# Mutations in a nanobody directed at a cupin domain

The target is a cupin domain-containing protein from Bacteroidaceae.

Target sequence: MEQKDHAYHKKNIKKLPIIITTHGIGEKRVLLNSQETSTPLTQIAVTRLKAGEAAEEHLHPTMEEFFLFQKGDASMTVGKEQITCSSGDFISIPANTLHSLKAITDIEIITIGCAIH

Starting nanobody (the binder), numbered sequentially rather than by an antibody scheme: EVQLVESGGGVVQPGRSLRLSCAASGFTLRYFSMHWVRQAPGKGLEWIGNIFGSGSANYNPSLKSLVTISRDDSTNTLYLQMNSLRAEDTAIYYCARDDGPEFSSGNLEFLDSWGKGTLVTVSS

Co-folded model of the target and the binder:
């Protein structure tokens, strides 16, 4: 966040730093963090995975997550359902819902987190 | 109610090993990334490592040769094995649950539930 005299925030994803996770899986560039908004949004990011990389099964008790697939193909498990996700697909994951994600090809996703409280 | 209770701390001699336990209740450990974090006297929090439901673990590179994180799903208990302890390993050791956005593991900001910690003192 550069200046308070702007009525808006503008970022270019090509200029954003890559955030490296502790387990080294995937690349994330953060477009919006929770400090930059007064809404319950926790994060908006572009997330890239290489083929074969996976987010292991987990859940978020108080956060909804949203995935808009930009490129590539992936398999998601949501609860007990397995679904295929491709470019253009939008998936919403309610709070407290087990899910996992595996990249079939290299993929790019817009990932959004939003607190429900 | 979510609870995390660490145990197994105490006074140990340099060069010895110690295993810490973290008993979890109110949630299923294997559905979360679980973390160990420590705080030495007068210092900030230092991330030790995490473990995923699969059993895959990642470690702070500076501590990698010292520590091993494991989990027993049948008892819902997380473990930290520490070897070749040194005086600088004196700290309060915490376990914590990660509830961050997708692929954000390793950011302490998203550790939503913490234990009260167990003190480890390494002295001769």
């Amino acid at each position: 966040m550069e200046q308070k005299d702007h009525a808006y925030h503008k970022k270019n994803i090509k200029k954003l730093p890559i955030i490296i996770t502790t387990h080294g899986i995937g690349e994330k560039r953060v477009l919006l963090n929770s400090q930059e908004t007064s809404t319950p949004l926790t994060q908006i990011a572009v997330t890239r995975l290489k083929a074969g990389e996976a987010a292991e099964e987990h859940l978020h008790p108080t956060m909804e997550e949203f995935f808009l697939f930009q490129k590539g193909d992936a398999s998601m498990t949501v609860g007990k359902e397995q679904i295929t996700c491709s470019s253009g697909d939008f998936i919403s994951i309610p709070a407290n819902t087990l899910h996992s994600l595996k990249a079939i090809t290299d993929i790019e996703i817009i990932t959004i987190g939003c607190a429900i409280h | 109610e979510v609870q995390l209770v660490e145990s197994g701390g105490g006074v140990v001699q340099p060069g010895r090993s110690l295993r810490l336990s973290c008993a979890a209740s109110g949630f299923t450990l294997r559905y979360f990334s679980m973390h160990w974090v420590r705080q030495a006297p007068g210092k900030g929090l230092e991330w030790i490592g995490n473990i995923f439901g699969s059993g895959s673990a990642n470690y702070n590179p500076s501590l990698k040769s010292l520590v091993t994180i494991s989990r027993d799903d049948s008892t819902n208990t997380l473990y930290l094995q520490m070897n070749s302890l040194r005086a600088e390993d004196t700290a309060i050791y915490y376990c914590a649950r990660d509830d961050g956005p997708e692929f954000s593991s390793g950011n302490l900001e998203f550790l939503d539930s913490w234990g009260k910690g167990t003190l480890v003192t390494v002295s001769s």

All structures and effects described here are computed predictions, and none has been confirmed by experiment.

Step 1. Serine in place of binder Phe52 (CDR2), with phenylalanine in place of Pro101 (CDR3), appears to impair predicted binding. The pair removes an aromatic ring from one loop and a backbone constraint from another, but neither parent nor variant is placed reliably on the target, so contacts cannot explain the result.

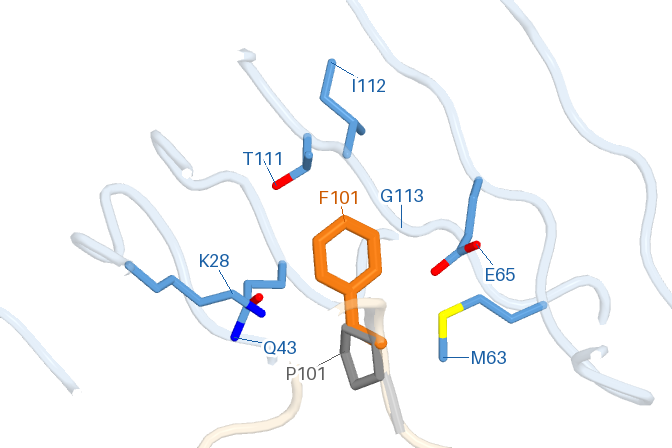
Phenylalanine (orange) in place of binder Pro101 (gray), with target residues including Gln43, Met63 and Glu65 in blue. Each close-up shows one of several predicted models, with close polar atoms joined by dashes; the text counts only contacts that most of the models share.

Step 2. Asparagine in place of binder Arg30 (CDR1), with tyrosine in place of Glu102 (CDR3), is a predicted loss for binding. Two charged side chains become neutral. The binding mode remains undefined, and the loss cannot be traced to either mutation.

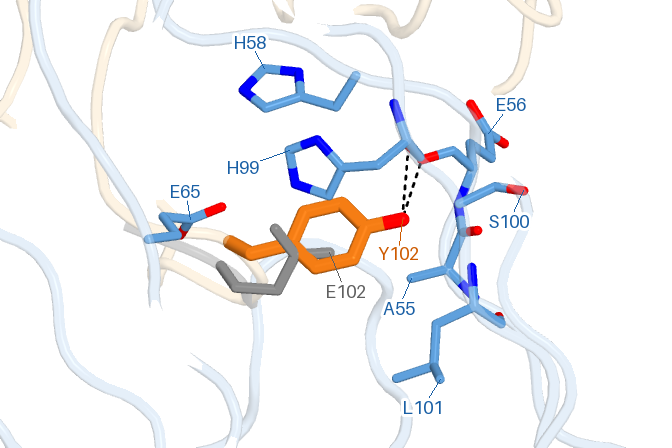
Tyrosine in place of binder Glu102, with target His58, Glu65 and His99.

Step 3. With lysine in place of binder Gly100 and proline in place of Gly106, the modelled hold on the target is looser than that of the parent sequence. Replacing two glycines may restrict the shapes open to CDR3, although there is no dependable complex against which to check this.

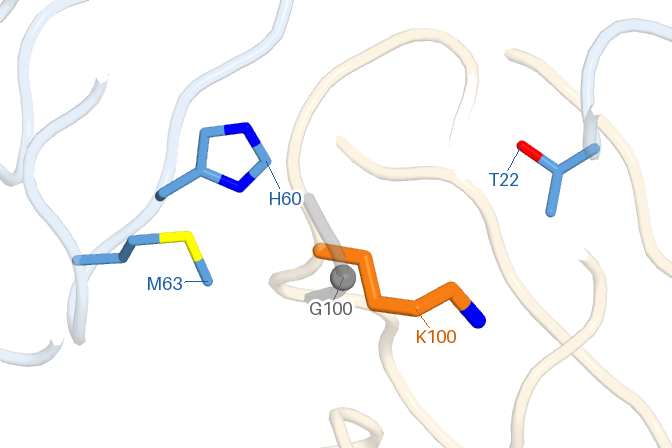
Lysine in place of binder Gly100, with target Thr22, His60 and Met63.

Step 4. Threonine in place of binder Gly106, with asparagine in place of Glu109, appears to have no effect on predicted binding. CDR3 acquires a branched side chain and sheds a charge, yet the nanobody still has no settled position. The parent sequence is retained.

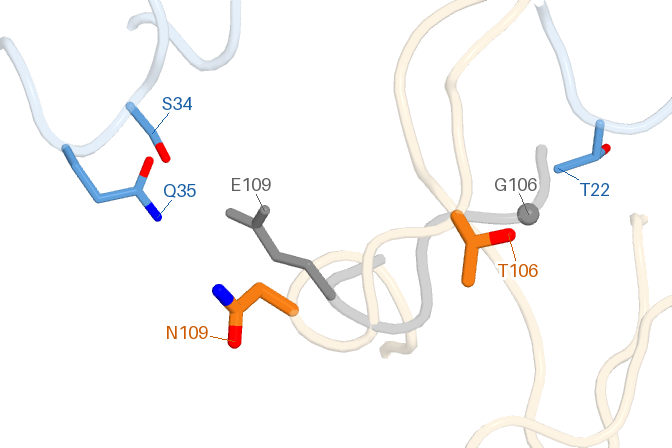
Threonine and asparagine in place of binder Gly106 and Glu109, with target Thr22, Ser34 and Gln35.

Step 5. Arginine in place of binder Tyr31 (CDR1), with threonine in place of Ser54 (CDR2), is a computed loss for binding. An aromatic ring gives way to a positive charge and a small polar residue gains a methyl group, but the complex is too uncertain to interpret.

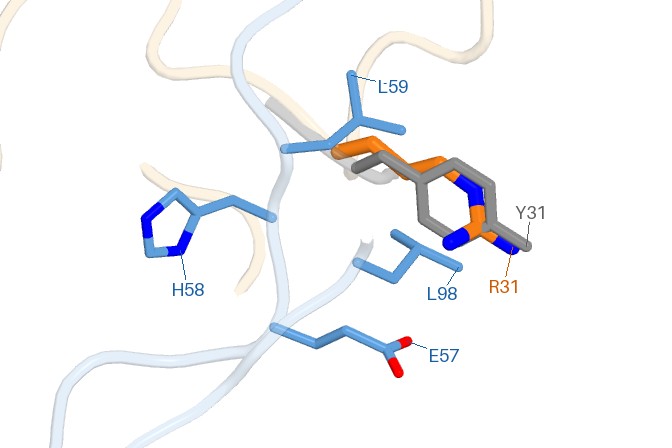
Arginine in place of binder Tyr31, with target Glu57, His58, Leu59 and Leu98.

Step 6. Aspartate in place of binder Asn50 (CDR2) gives a firmer predicted hold than the parent sequence. The nanobody now adopts a defined position, with Asp50 lightly contacting target Thr22 and His23. The two side chains are nearly the same size, so the benefit plausibly comes from the carboxylate, a good hydrogen-bond acceptor for threonine and histidine. This variant becomes the parent sequence.

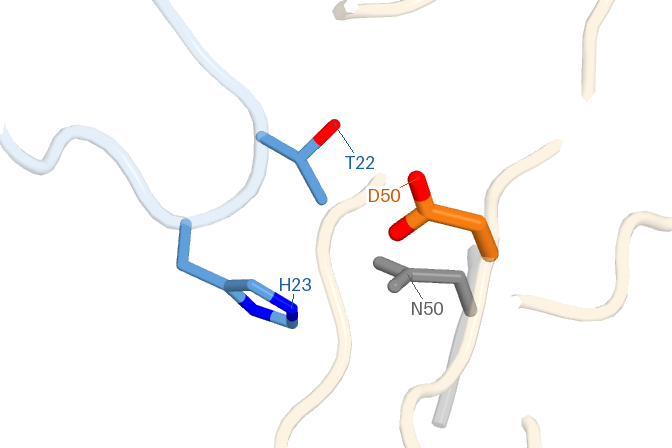
Aspartate in place of binder Asn50, with target Thr22 and His23.

Step 7. Methionine in place of binder Phe52 (CDR2), with threonine in place of Ser104 (CDR3), appears to improve predicted binding. Met52 lies against target His23 and Glu56, as the ring did, while Thr104, like the serine, makes only glancing contacts. Binder Asp50 gains a hydrogen bond to target His23, and binder Glu102 no longer presses against the like-charged target Glu65. The flexible methionine may let its neighbours settle, but the two mutations are not separated. Both are carried forward.

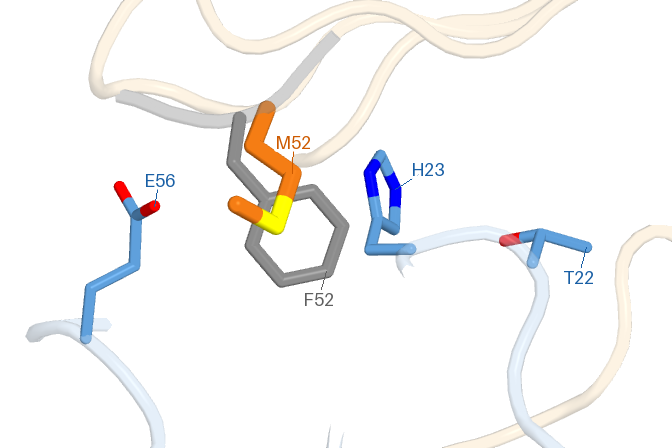
Methionine in place of binder Phe52, with target Thr22, His23 and Glu56.

Step 8. Isoleucine in place of binder Ser56 (CDR2) is predicted to be binding-neutral. Either side chain only grazes target His23, so the added hydrophobic surface seems to find little to cover. The mutation is not adopted.

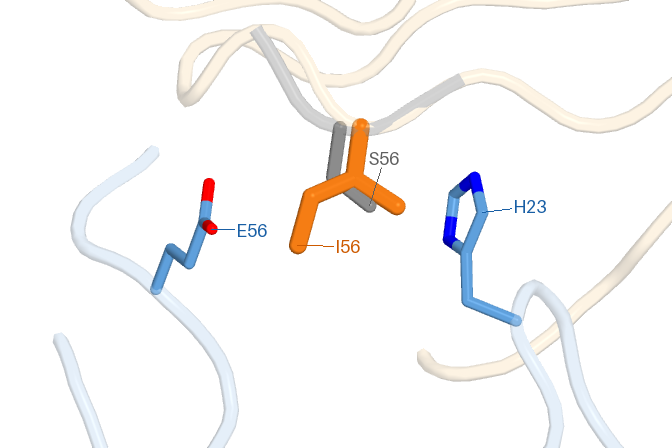
Isoleucine in place of binder Ser56, with target His23 and Glu56.

Step 9. With alanine in place of binder Ser54 (CDR2) and aspartate in place of Thr104 (CDR3), the modelled hold is looser than the parent's. Ala54 keeps the backbone hydrogen bond to target Glu56 but lacks the hydroxyl that supplied another. Asp104 remains in marginal contact and forms no salt bridge with target Lys28. The missing hydrogen bond is a plausible cause, though the new charge may also contribute.

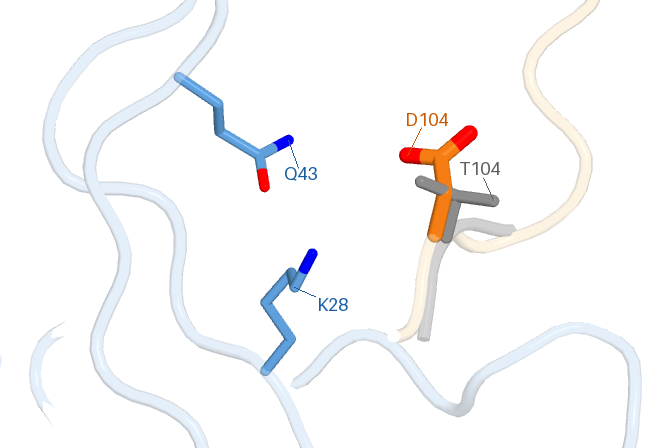
Aspartate in place of binder Thr104, with target Lys28 and Gln43.

Step 10. Tryptophan in place of binder Phe103 (CDR3) appears to leave predicted binding about the same. Phe103 occupies a largely hydrophobic pocket formed by target Thr21, Ile25, Thr47, Leu49, Ala54 and Ala55. Tryptophan additionally reaches target Phe67 and Leu101, and trades packing against Ala54 for a hydrogen bond to its backbone. The smaller ring seems sufficient, and phenylalanine stays.

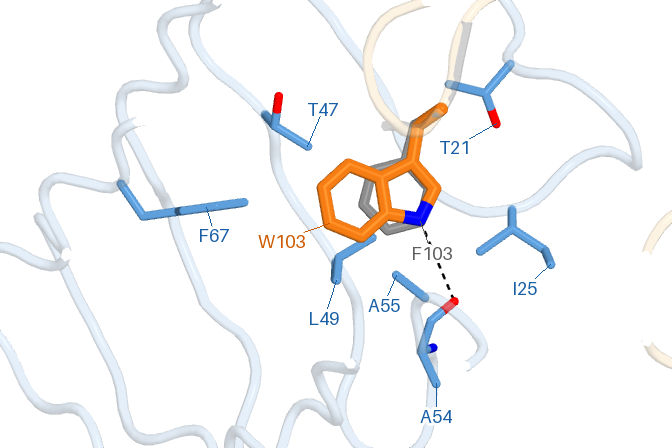
Tryptophan in place of binder Phe103, with target Ile25, Leu49, Ala54 and Phe67.

Step 11. Lysine in place of binder Ala57 (CDR2), with proline in place of Arg97 (CDR3), is a large predicted loss for binding. The original residues only brush target His23 and Pro61, respectively, yet the variant can no longer be placed reliably. Such slight contacts do not explain the loss. Proline may distort the base of CDR3, although an effect of the lysine cannot be excluded.

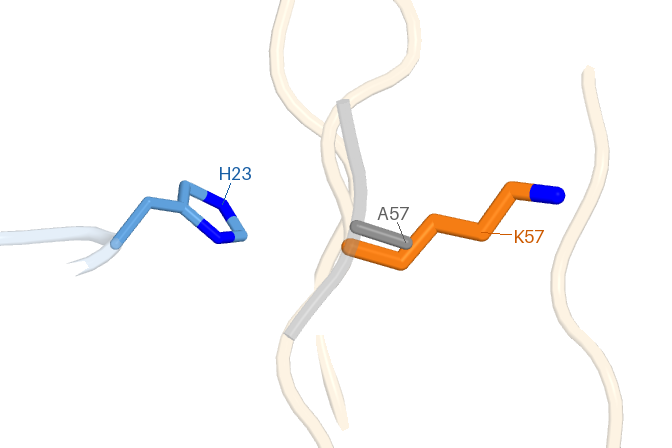
Lysine in place of binder Ala57, with target His23.

Step 12. With asparagine in place of binder Asp50 (CDR2) and phenylalanine in place of Glu102 (CDR3), the computed hold is far looser. In the parent sequence, Asp50 hydrogen-bonds to target Thr22 and His23, and Glu102 to target His58 and His99. The variant lacks both carboxylates and has no well-defined binding mode. Reversing step 6 might account for this by itself, so the share due to phenylalanine is unknown.

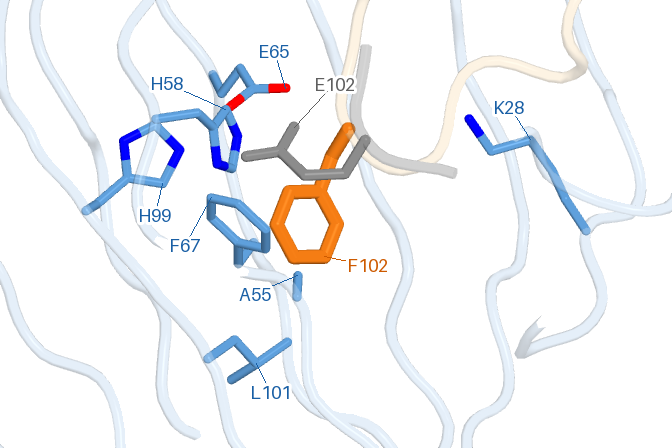
Phenylalanine in place of binder Glu102, with target His58, Glu65, Phe67 and His99.

Step 13. Tyrosine in place of binder Asn107, with phenylalanine in place of Leu111, both in CDR3, appears to improve predicted binding. Asn107 has no persistent contact, whereas Tyr107 rests against target Ile19 and Ile20 and hydrogen-bonds to the Ile20 backbone. Position 111 stays off the target. Elsewhere, binder Ser105 gains hydrogen bonds to target Thr22 and binder Asp99 meets target Thr62, while binder Phe103 loses its packing against target Thr21. Tyrosine plausibly suits a loop offering both aliphatic side chains and accessible backbone, but it is not tested alone. Both mutations are kept.

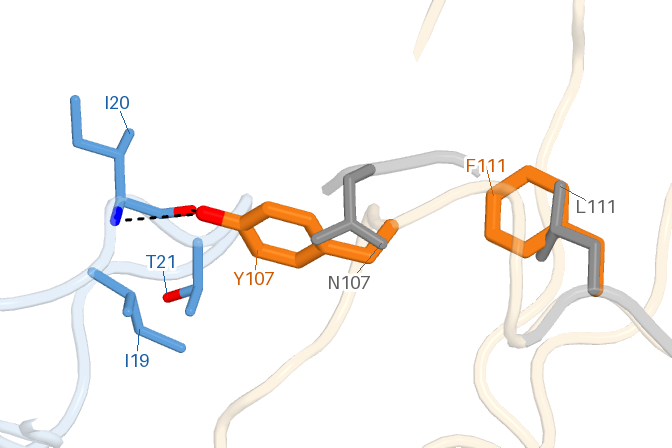
Tyrosine and phenylalanine in place of binder Asn107 and Leu111, with target Ile19, Ile20 and Thr21.

Step 14. Arginine in place of binder Gly55, with isoleucine in place of Ser56, both in CDR2, is binding-neutral in the prediction. Unlike glycine, Arg55 reaches target His23 and Ile25 and hydrogen-bonds to the backbone of target Ala54; position 56 remains peripheral. Binder Tyr31 gains packing against target Glu57 and His58. However, binder Met52 leaves target His23 and Glu56 for His58, and binder Asp50 loses its packing against target His23. These gains and losses may cancel, and the parent sequence is unchanged.

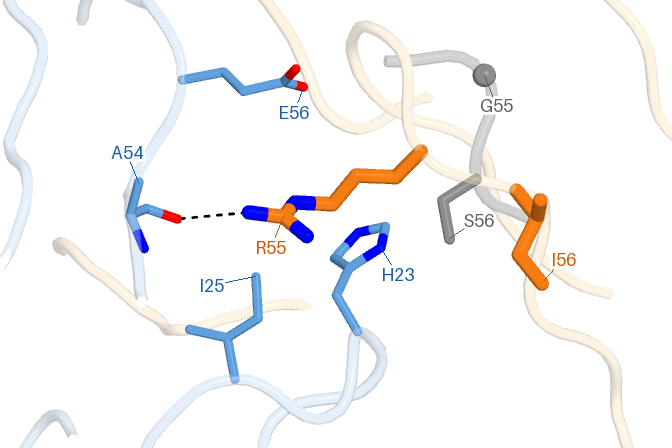
Arginine and isoleucine in place of binder Gly55 and Ser56, with the old binder laid onto the new pose beside target His23, Ile25, Ala54 and Glu56.

Step 15. With isoleucine in place of binder Ser56 (CDR2) and methionine in place of Leu108 (CDR3), the modelled hold is far firmer than the parent's. Neither new side chain makes a lasting contact with the target, so direct contacts do not explain the gain. Binder Ser33 and Ser105 gain hydrogen bonds to target His23 and the Thr22 backbone, respectively, and binder Phe103 reaches target Leu101. Binder Asn58 loses its bond to the target Thr22 backbone, and binder Asp50 its packing against target His23. An indirect adjustment of the loops is plausible. The neutral results with Ile56 in steps 8 and 14 point to Met108 or the combination, without distinguishing them. Both are carried forward.

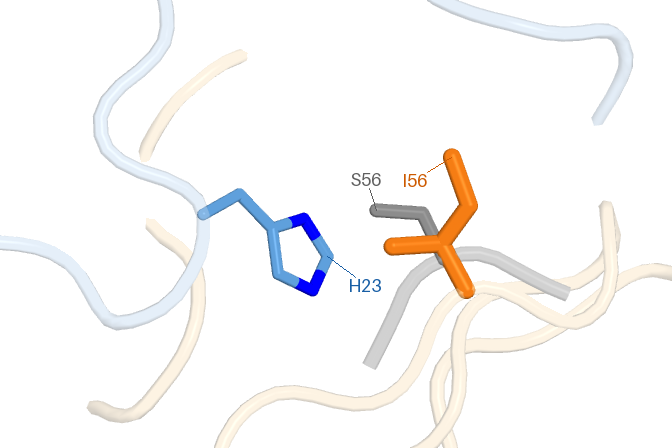
Isoleucine in place of binder Ser56, with target His23.

Step 16. Glutamate in place of binder Ser33 (CDR1), with phenylalanine in place of Glu102 (CDR3), appears to impair predicted binding severely. Glu33 preserves the hydrogen bond to target His23 and adds packing. Phe102 removes the like-charge approach to target Glu65 and lies against target Thr47, Ala55, Phe67, Leu101 and Thr111, but forfeits hydrogen bonds to target His58, His60 and His99. Binder Asp99 also loses its bonds to target Thr62 and its packing against Pro61. Nonpolar contact may be a poor substitute for the histidine network, consistent with steps 2 and 12, although position 102 is never mutated alone. Neither mutation is kept.

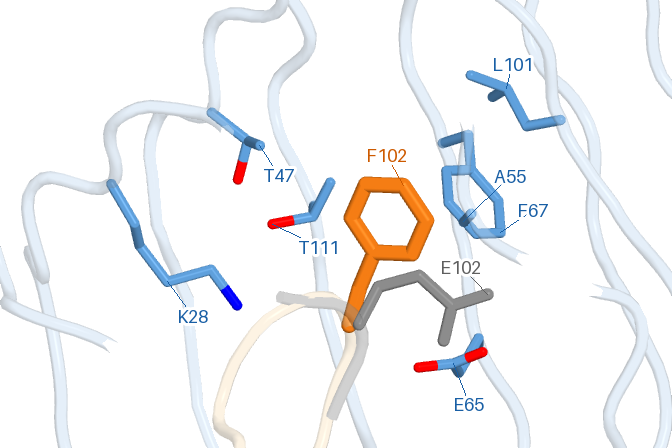
Phenylalanine in place of binder Glu102, with target Thr47, Ala55, Glu65, Phe67 and Leu101.

The best design is that of step 15, carrying Asp50, Met52, Ile56, Thr104, Tyr107, Met108 and Phe111. Its interface is modelled with confidence, and it is predicted to bind far better than the starting nanobody.

Final sequence: EVQLVESGGGVVQPGRSLRLSCAASGFTLRYFSMHWVRQAPGKGLEWIGDIMGSGIANYNPSLKSLVTISRDDSTNTLYLQMNSLRAEDTAIYYCARDDGPEFTSGYMEFFDSWGKGTLVTVSS

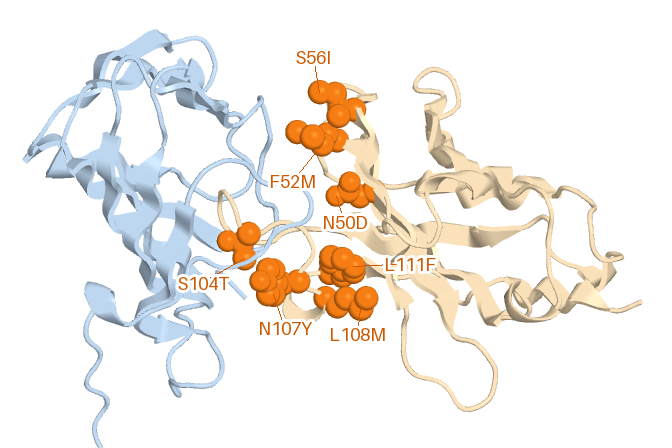
The whole final complex, with the target pale blue, the binder pale orange and the side chains that differ from the start as orange spheres.

The predictions favor a binder that offers carboxylates to the target's histidines and threonines. Binder Asp50, the only gain isolated by a single mutation, engages target Thr22 and His23; binder Asp99 engages target His60 and Thr62; and binder Glu102 engages target His58, His60 and His99. Aromatic side chains suit the nonpolar patches: binder Phe103 in the pocket around target Ile25 and Leu49, binder Tyr107 on target Ile19 and Ile20, and binder Tyr31 and Phe32 on target Leu59. Small hydroxyl-bearing residues at binder positions 33, 54, 104 and 105 supply further hydrogen bonds, and binder Met52 covers target His23 and Glu56. The binder pair Ile56 and Met108 is favored despite lying off the interface.

Extra bulk at binder position 103 brings no predicted benefit. On the evidence of paired mutations, the predictions disfavor an aromatic residue at 102, loss of the hydroxyl at 54 together with an acid at 104, and changes that add or remove proline in CDR3.